User: How does a small protein hold on to a surface where oily and aromatic side chains lie among charged ones? The target is a putative oxidoreductase from Streptococcus, and the binder is an 84-residue minibinder.

Target sequence: MSDKNLLLIGSESYICKDFLERYGDQYNVVVGIDFPKTSENLEHYLSIDFRHNDSFEKIESFLKKLNLSFSSIVFASDINYMNDVFGVTLKDWDATFDINVKAALFSMKAVYDYLSEKVAIVFIASQNGVIANSQRVDYGPSKSALIHLAKNLSVDYACIDDKDIRVNTISPSYVKTDANKDLLDSYFGQRLRTRIPYRRFVDLEDVSYSIRFLLSDQSKSIRGQNFVLDYGYTIV

Starting binder: MELTKEEIAERVRRQARRALRSIPGPGREEVKEVMSAPPSEKKKDLDPPVSKAVEAFIDLLFFLVSLGLSLEEAAAIVRDALGY

This is the structural model for those sequences.
Amino acid sequence: MSDKNLLLIGSESYICKDFLERYGDQYNVVVGIDFPKTSENLEHYLSIDFRHNDSFEKIESFLKKLNLSFSSIVFASDINYMNDVFGVTLKDWDATFDINVKAALFSMKAVYDYLSEKVAIVFIASQNGVIANSQRVDYGPSKSALIHLAKNLSVDYACIDDKDIRVNTISPSYVKTDANKDLLDSYFGQRLRTRIPYRRFVDLEDVSYSIRFLLSDQSKSIRGQNFVLDYGYTIV
Amino acid sequence: MELTKEEIAERVRRQARRALRSIPGPGREEVKEVMSAPPSEKKKDLDPPVSKAVEAFIDLLFFLVSLGLSLEEAAAIVRDALGY
């Protein structure tokens, strides 16, 4: 019987917190990795700044001490500096790619020896990886790169005899949360909504359900795919 | 990674100045009018450069609120960046 252990990279994100609240009790052990020094909700937690090159050695050492096998991984590490082409700096560009892209690839390398025989992995991308928006000159390309990375990882993992590893991405549009509901319910939210074919924002619950689905055996034939949750925003 | 409220405000001011620079003076005042109006007030049929600028500022409000600011705090930062 395989252990049902969950690794959350970007564990303090609102997406990971909502997933834990709804589905966390389905796992034997949940392990978190994120930037904040501590976690209120996770007993097994490592603070990491992915801009630092020693991050992946620290992750590997941490996982070695835990000595767990993971059947489920969510990568939700994310930074958005809201840069246009005139304001972007090399520092912001490097940090964006370190946190949103490099961290995904090299975390998957660091965790490899701690994967179960059957593993489902989900990367949290963005609608900004699918279509262009203003002030996303660094963020958008980083999310496109993350979406493509899941495809390339899936192809490379397909050659492995003794593990079945699948990687998919979720790309949400505007997600309605308690923090942003007043904005989204106002005139400003109404203007945003007119650009969306179905006139709706994504419910946070739907993101969590999609993560659960992509981590479950019910999605076993889905490999290297990008699930866009956007009420049609990116298809027009 | 967390930014302080002051770091966020400085980024918004910088981006607001750049966004407004491409709009002629009358259009800049129209952006300010739309962004300062009560949230319930309707404003439609804006010229494309003004409409696009308004949408960019609304997207900045969404971003600021997503970082944990209240709508009032986010609106104040945007208004300050517009020169109120």

Reply: It has to cover the oily groups while leaving buried polar groups with partners. Every structure and outcome here is computed, and none comes from measurement.

User: What happens with Arg18→Tyr, in the binder's first helix?

Reply: The change is predicted to be harmless but no help. Arg18 forms a salt bridge with target Asp84 and rests against target Phe86. Tyrosine keeps only the Phe86 contact, so the salt bridge appears dispensable. The parent sequence, meaning the best so far, stays as it is.

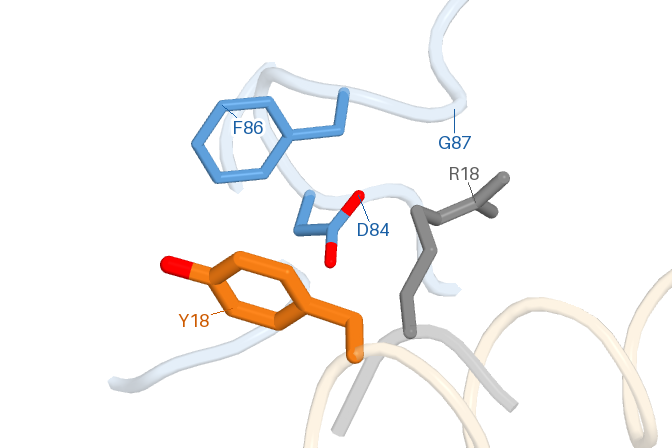
Arg18→Tyr near target Asp84 and Phe86, with the old side chain gray, the new one orange and target residues blue. Dashes in these pictures mark polar contacts in a single prediction; the description keeps to bonds found in a majority of the models.

User: And Phe62→Arg, in the third helix?

Reply: That is predicted to destabilize the complex severely. Phe62 nestles among target Tyr174, Leu183 and Leu184, and with arginine the model finds no reliable placement for the binder. Burying a charge in this hydrophobic pocket is probably too costly. The change is dropped.

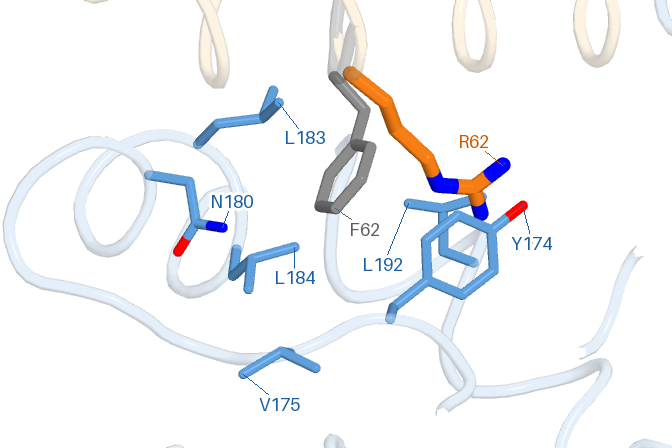
Phe62→Arg, laid onto the earlier design's pose, among target Tyr174, Leu183 and Leu184.

User: What about Met1→Tyr, at the tip of the chain?

Reply: Predicted affinity holds steady. Met1 touches target Arg51, Ile79 and Ile99. Tyrosine trades Ile79 for target Phe35 and Asp49 and hydrogen-bonds to the backbone of target Phe50. Contacts from a flexible terminus may be worth little, and the parent keeps methionine.

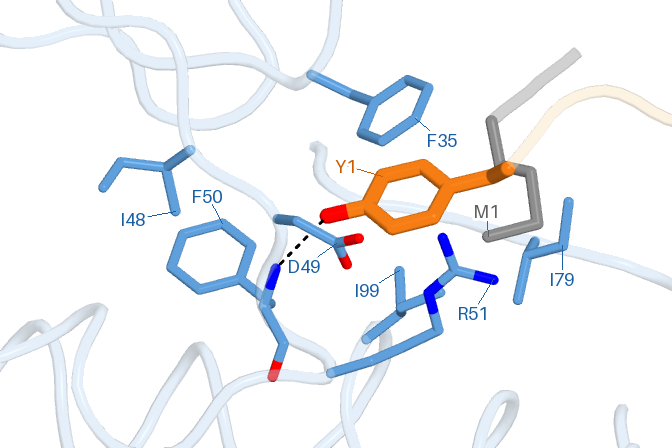
Met1→Tyr beside target Phe35, Asp49, Phe50, Arg51 and Ile99.

User: How does Val65→Gln fare in the third helix?

Reply: By the model, the binder is about as likely to bind as before. Both side chains lie against target Asn180, and glutamine adds a hydrogen bond to the backbone of target Ala179. Binder Phe62 meanwhile loses touch with target Leu183, which may offset the gain. Valine stays.

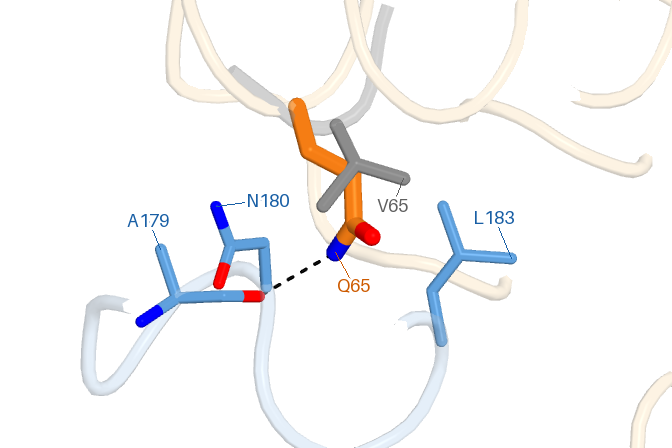
Val65→Gln near target Ala179, Asn180 and Leu183.

User: What does Ser36→Gly do in the second helix?

Reply: It is predicted to be neutral and is not kept. Neither residue makes lasting contact with the target. Binder Met1 slips away from target Ile79, and binder Arg11 from target Tyr81, at no evident cost.

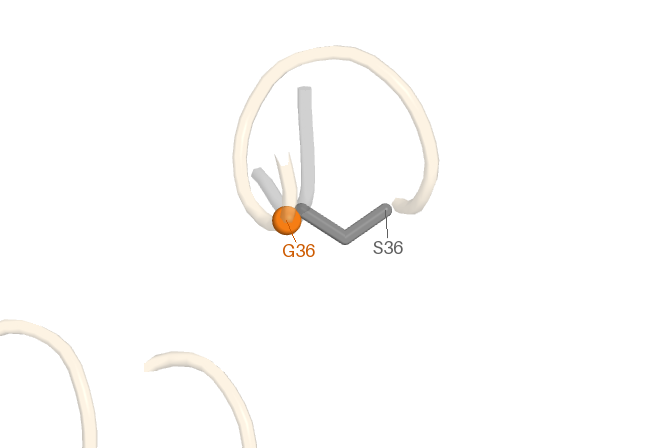
Ser36→Gly, with no target residue close enough to draw.

User: And Leu60→Phe/Leu61→His/Leu71→Phe, across the third and fourth helices?

Reply: Together they are predicted to be harmful, so the parent is unchanged. Leu60 only grazes target Met82 and Gln135, while Leu61 covers target Leu183 and Phe188, and Leu71 meets target Asp182 and Leu183. The variant's docking is uncertain. Bulkier rings or a polar histidine could spoil the fit, but no single change can be blamed.

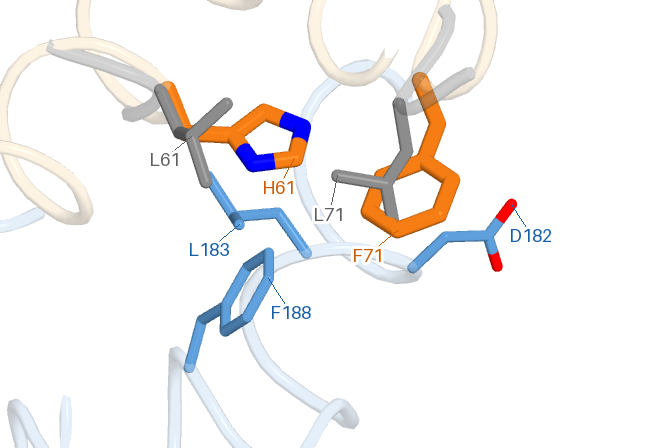
Leu71→Phe and Leu61→His near target Asp182, Leu183 and Phe188.

User: What comes of Gln15→Leu/Glu41→Tyr/Leu61→Glu?

Reply: Predicted affinity falls sharply, and the set is discarded. Gln15, in the first helix, hydrogen-bonds to target Gln135 and the backbone of target Met82, which leucine's side chain cannot do. Glu41, in a loop, just brushes target Tyr187. Glu61 would bring a charge to the oily target Leu183 and Phe188, making it a plausible culprit, but the changes come together and the model settles on no binding arrangement.

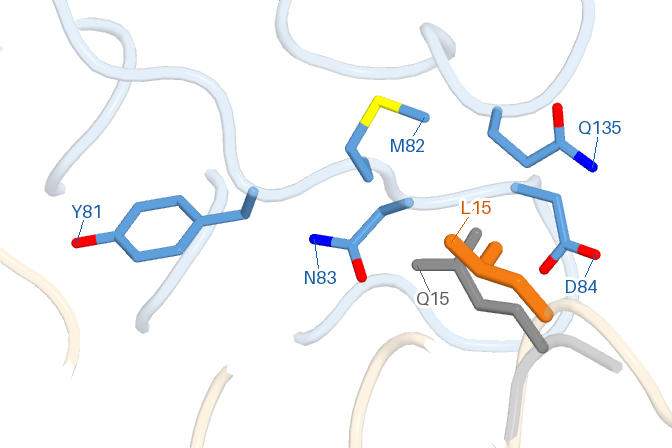
Gln15→Leu near target Met82 and Gln135.

User: Is Arg11→Tyr, in the first helix, tolerated?

Reply: No, it leaves the binder less likely to bind, by the model, and arginine is retained. Arg11 lies along target Tyr81 and forms a salt bridge with target Asp92. With tyrosine, no dependable complex emerges. This charge pair may matter more than the one at binder position 18, or the ring may fit poorly.

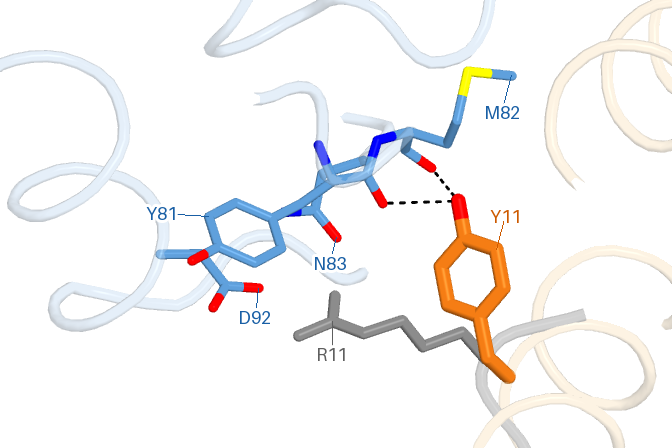
Arg11→Tyr near target Tyr81 and Asp92.

User: What about Glu2→Ser/Val50→Pro/Phe62→Tyr?

Reply: The combination is predicted to stabilize the complex and becomes the parent sequence. Tyr62 keeps the ring's contacts with target Tyr174, Leu183 and Leu184 and adds a hydrogen bond to the backbone of target Val175. In a binder loop where Val50 had no regular partner, Pro50 leans on target Arg191 and Arg195, and its backbone hydrogen-bonds to Arg195. Ser2, like Glu2, only skims target Phe35.

Elsewhere, binder Ala37 reaches target Tyr187, while binder Gln15 and Ser51 lose their hydrogen bonds to target Gln135 and Arg191, respectively. Tyrosine and proline both look useful, but this round cannot divide the credit.

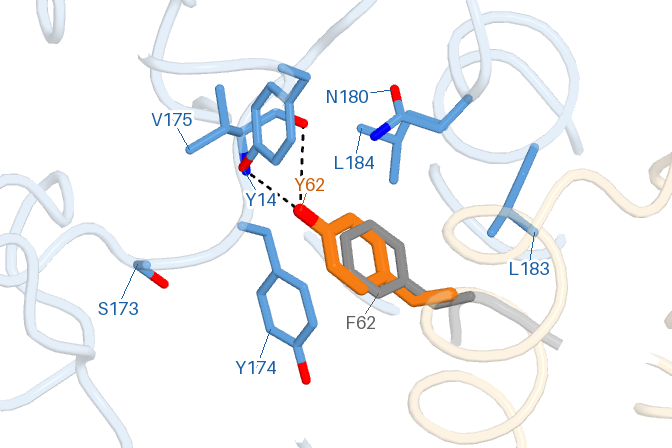
Phe62→Tyr among target Tyr174, Val175, Leu183 and Leu184.

User: How does Leu71→Ser do on that parent?

Reply: Predicted affinity falls, so leucine stays. From the fourth helix, Leu71 now covers target Asp182, Leu183 and Phe188. Serine offers only a hydrogen bond to the Leu183 backbone, and binder Tyr62 also loses contact with Leu183. New backbone hydrogen bonds from binder Pro39 and Glu41 apparently cannot repay the lost hydrophobic cover.

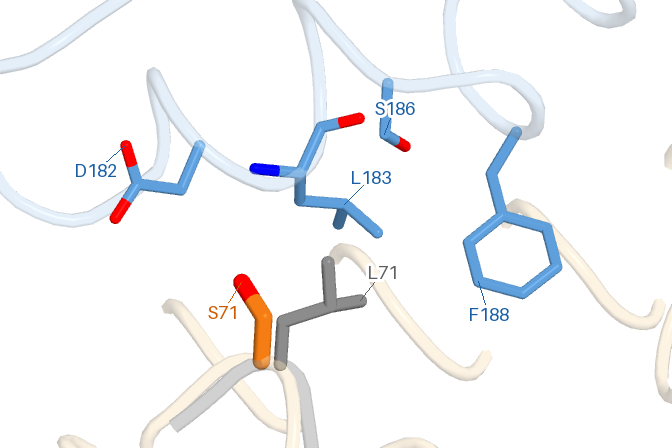
Leu71→Ser near target Asp182, Leu183 and Phe188.

User: And Asp47→Asn, in the loop before the third helix?

Reply: This is predicted to be harmless, with no gain to carry forward. Neither residue consistently reaches the target, so the charge seems unimportant. Binder Pro49 picks up target Thr194, while binder Met1 lets go of target Arg51.

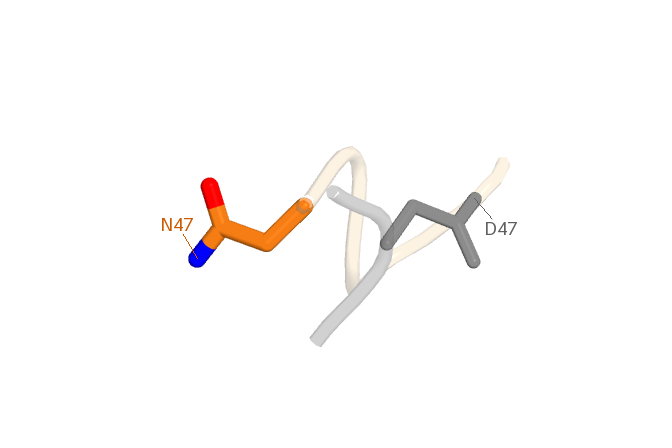
Asp47→Asn, with no target residue near enough to show.

User: What does Ala37→Pro do, just after the second helix?

Reply: It is predicted to destabilize the complex and is set aside. Ala37 sits against target Tyr187, a contact proline fails to keep. The backbone hydrogen bond from binder Pro50 to target Arg195 also disappears. Proline's restricted backbone may reshape the loop unfavorably.

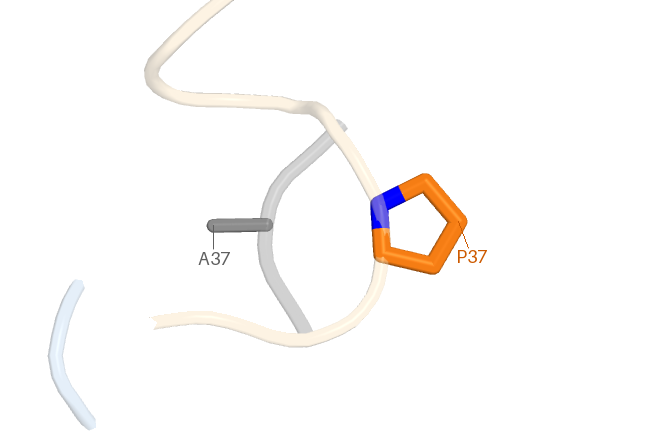
Ala37→Pro, with the old binder laid onto the new pose and no target residue close enough to draw.

User: What about Leu71→Asn?

Reply: By the model, the binder becomes far less likely to bind, and the parent stands. Leucine's fit against target Asp182, Leu183 and Phe188 gives way to a complex the model cannot place with confidence. Asparagine is close to leucine in size but polar, so, taken with serine, it suggests this position needs a hydrophobic side chain.

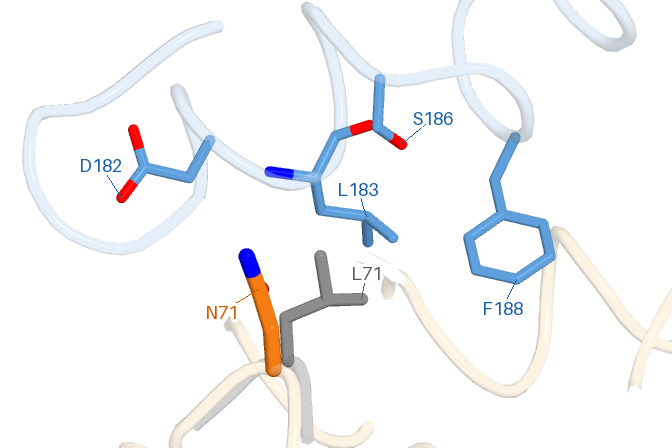
Leu71→Asn beside target Asp182, Leu183 and Phe188.

User: And Leu46→Ala, in the loop before the third helix?

Reply: The change is predicted to be helpful and joins the parent sequence. Neither residue holds a contact with the target. The backbone of binder Pro48 gains a hydrogen bond to target Arg191, while binder Pro50 loses its bond to target Arg195. The loop may settle differently, but the contacts do not clearly explain the gain.

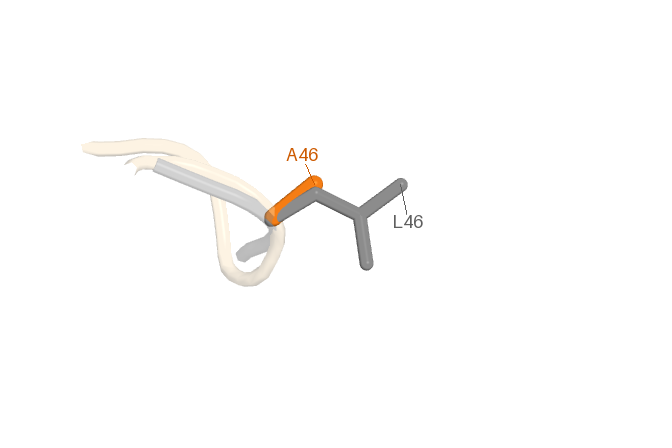
Leu46→Ala, with no target residue within drawing range.

User: What happens with Glu55→Ile, in the third helix?

Reply: Predicted affinity rises, and isoleucine is carried forward. Glu55 lies against target Leu192 and Arg195, with a salt bridge to Arg195 and a hydrogen bond to target Tyr233. Isoleucine gives up those polar bonds but stays against both Leu192 and Arg195. Binder Ala56 and Leu60 now engage target Gln135, and the positive binder Lys52 no longer crowds Arg195. A nonpolar side chain probably suits the leucine and the arginine's hydrocarbon stem, and it avoids the cost of stripping water from a carboxylate.

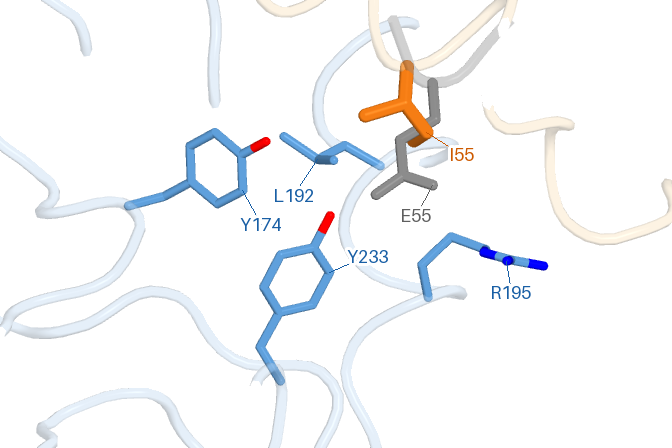
Glu55→Ile near target Leu192, Arg195 and Tyr233.

User: Which design comes out best overall?

Reply: The one carrying Glu2→Ser/Leu46→Ala/Val50→Pro/Glu55→Ile/Phe62→Tyr. By the model, it is far more likely to bind than the start, and its interface is predicted with confidence.

Final binder: MSLTKEEIAERVRRQARRALRSIPGPGREEVKEVMSAPPSEKKKDADPPPSKAVIAFIDLLYFLVSLGLSLEEAAAIVRDALGY

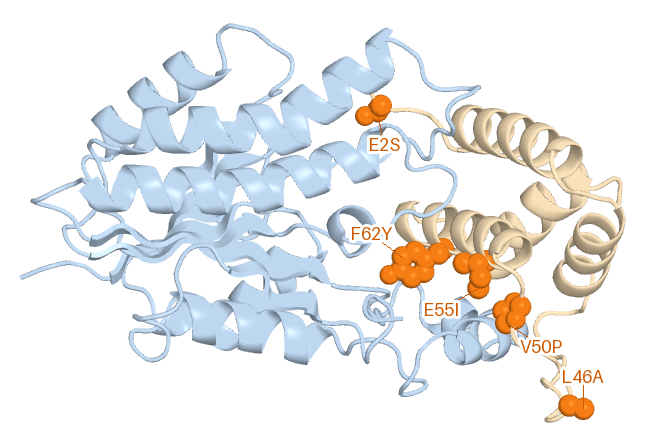
The final complex, with the target pale blue, the binder pale orange and side chains that differ from the start as orange spheres.

User: So what does this target want from a binder?

Reply: The predictions favor hydrophobic cover over target Leu183, Leu184, Phe188 and Leu192. That means an aromatic ring at binder position 62, where tyrosine can also bond to the target Val175 backbone, and aliphatic side chains at 55 and 71. Binder Ile58 and Leu61 fill out this patch, though neither is changed alone.

Around it, they favor keeping binder Arg11 paired with target Asp92, alanines at binder positions 37 and 46, and a loop that lies along target Tyr187, Arg191 and Arg195. Binder Asp59 keeps its bonds to target Arg136 and Tyr174, but its importance is untested. Binder positions 1, 18, 36, 47 and 65 tolerate the changes tried.

They disfavor arginine at binder position 62, polar side chains at 71, tyrosine at 11 and proline at 37. Here an added hydrogen bond is no guarantee of higher predicted affinity, especially when it costs hydrophobic contact.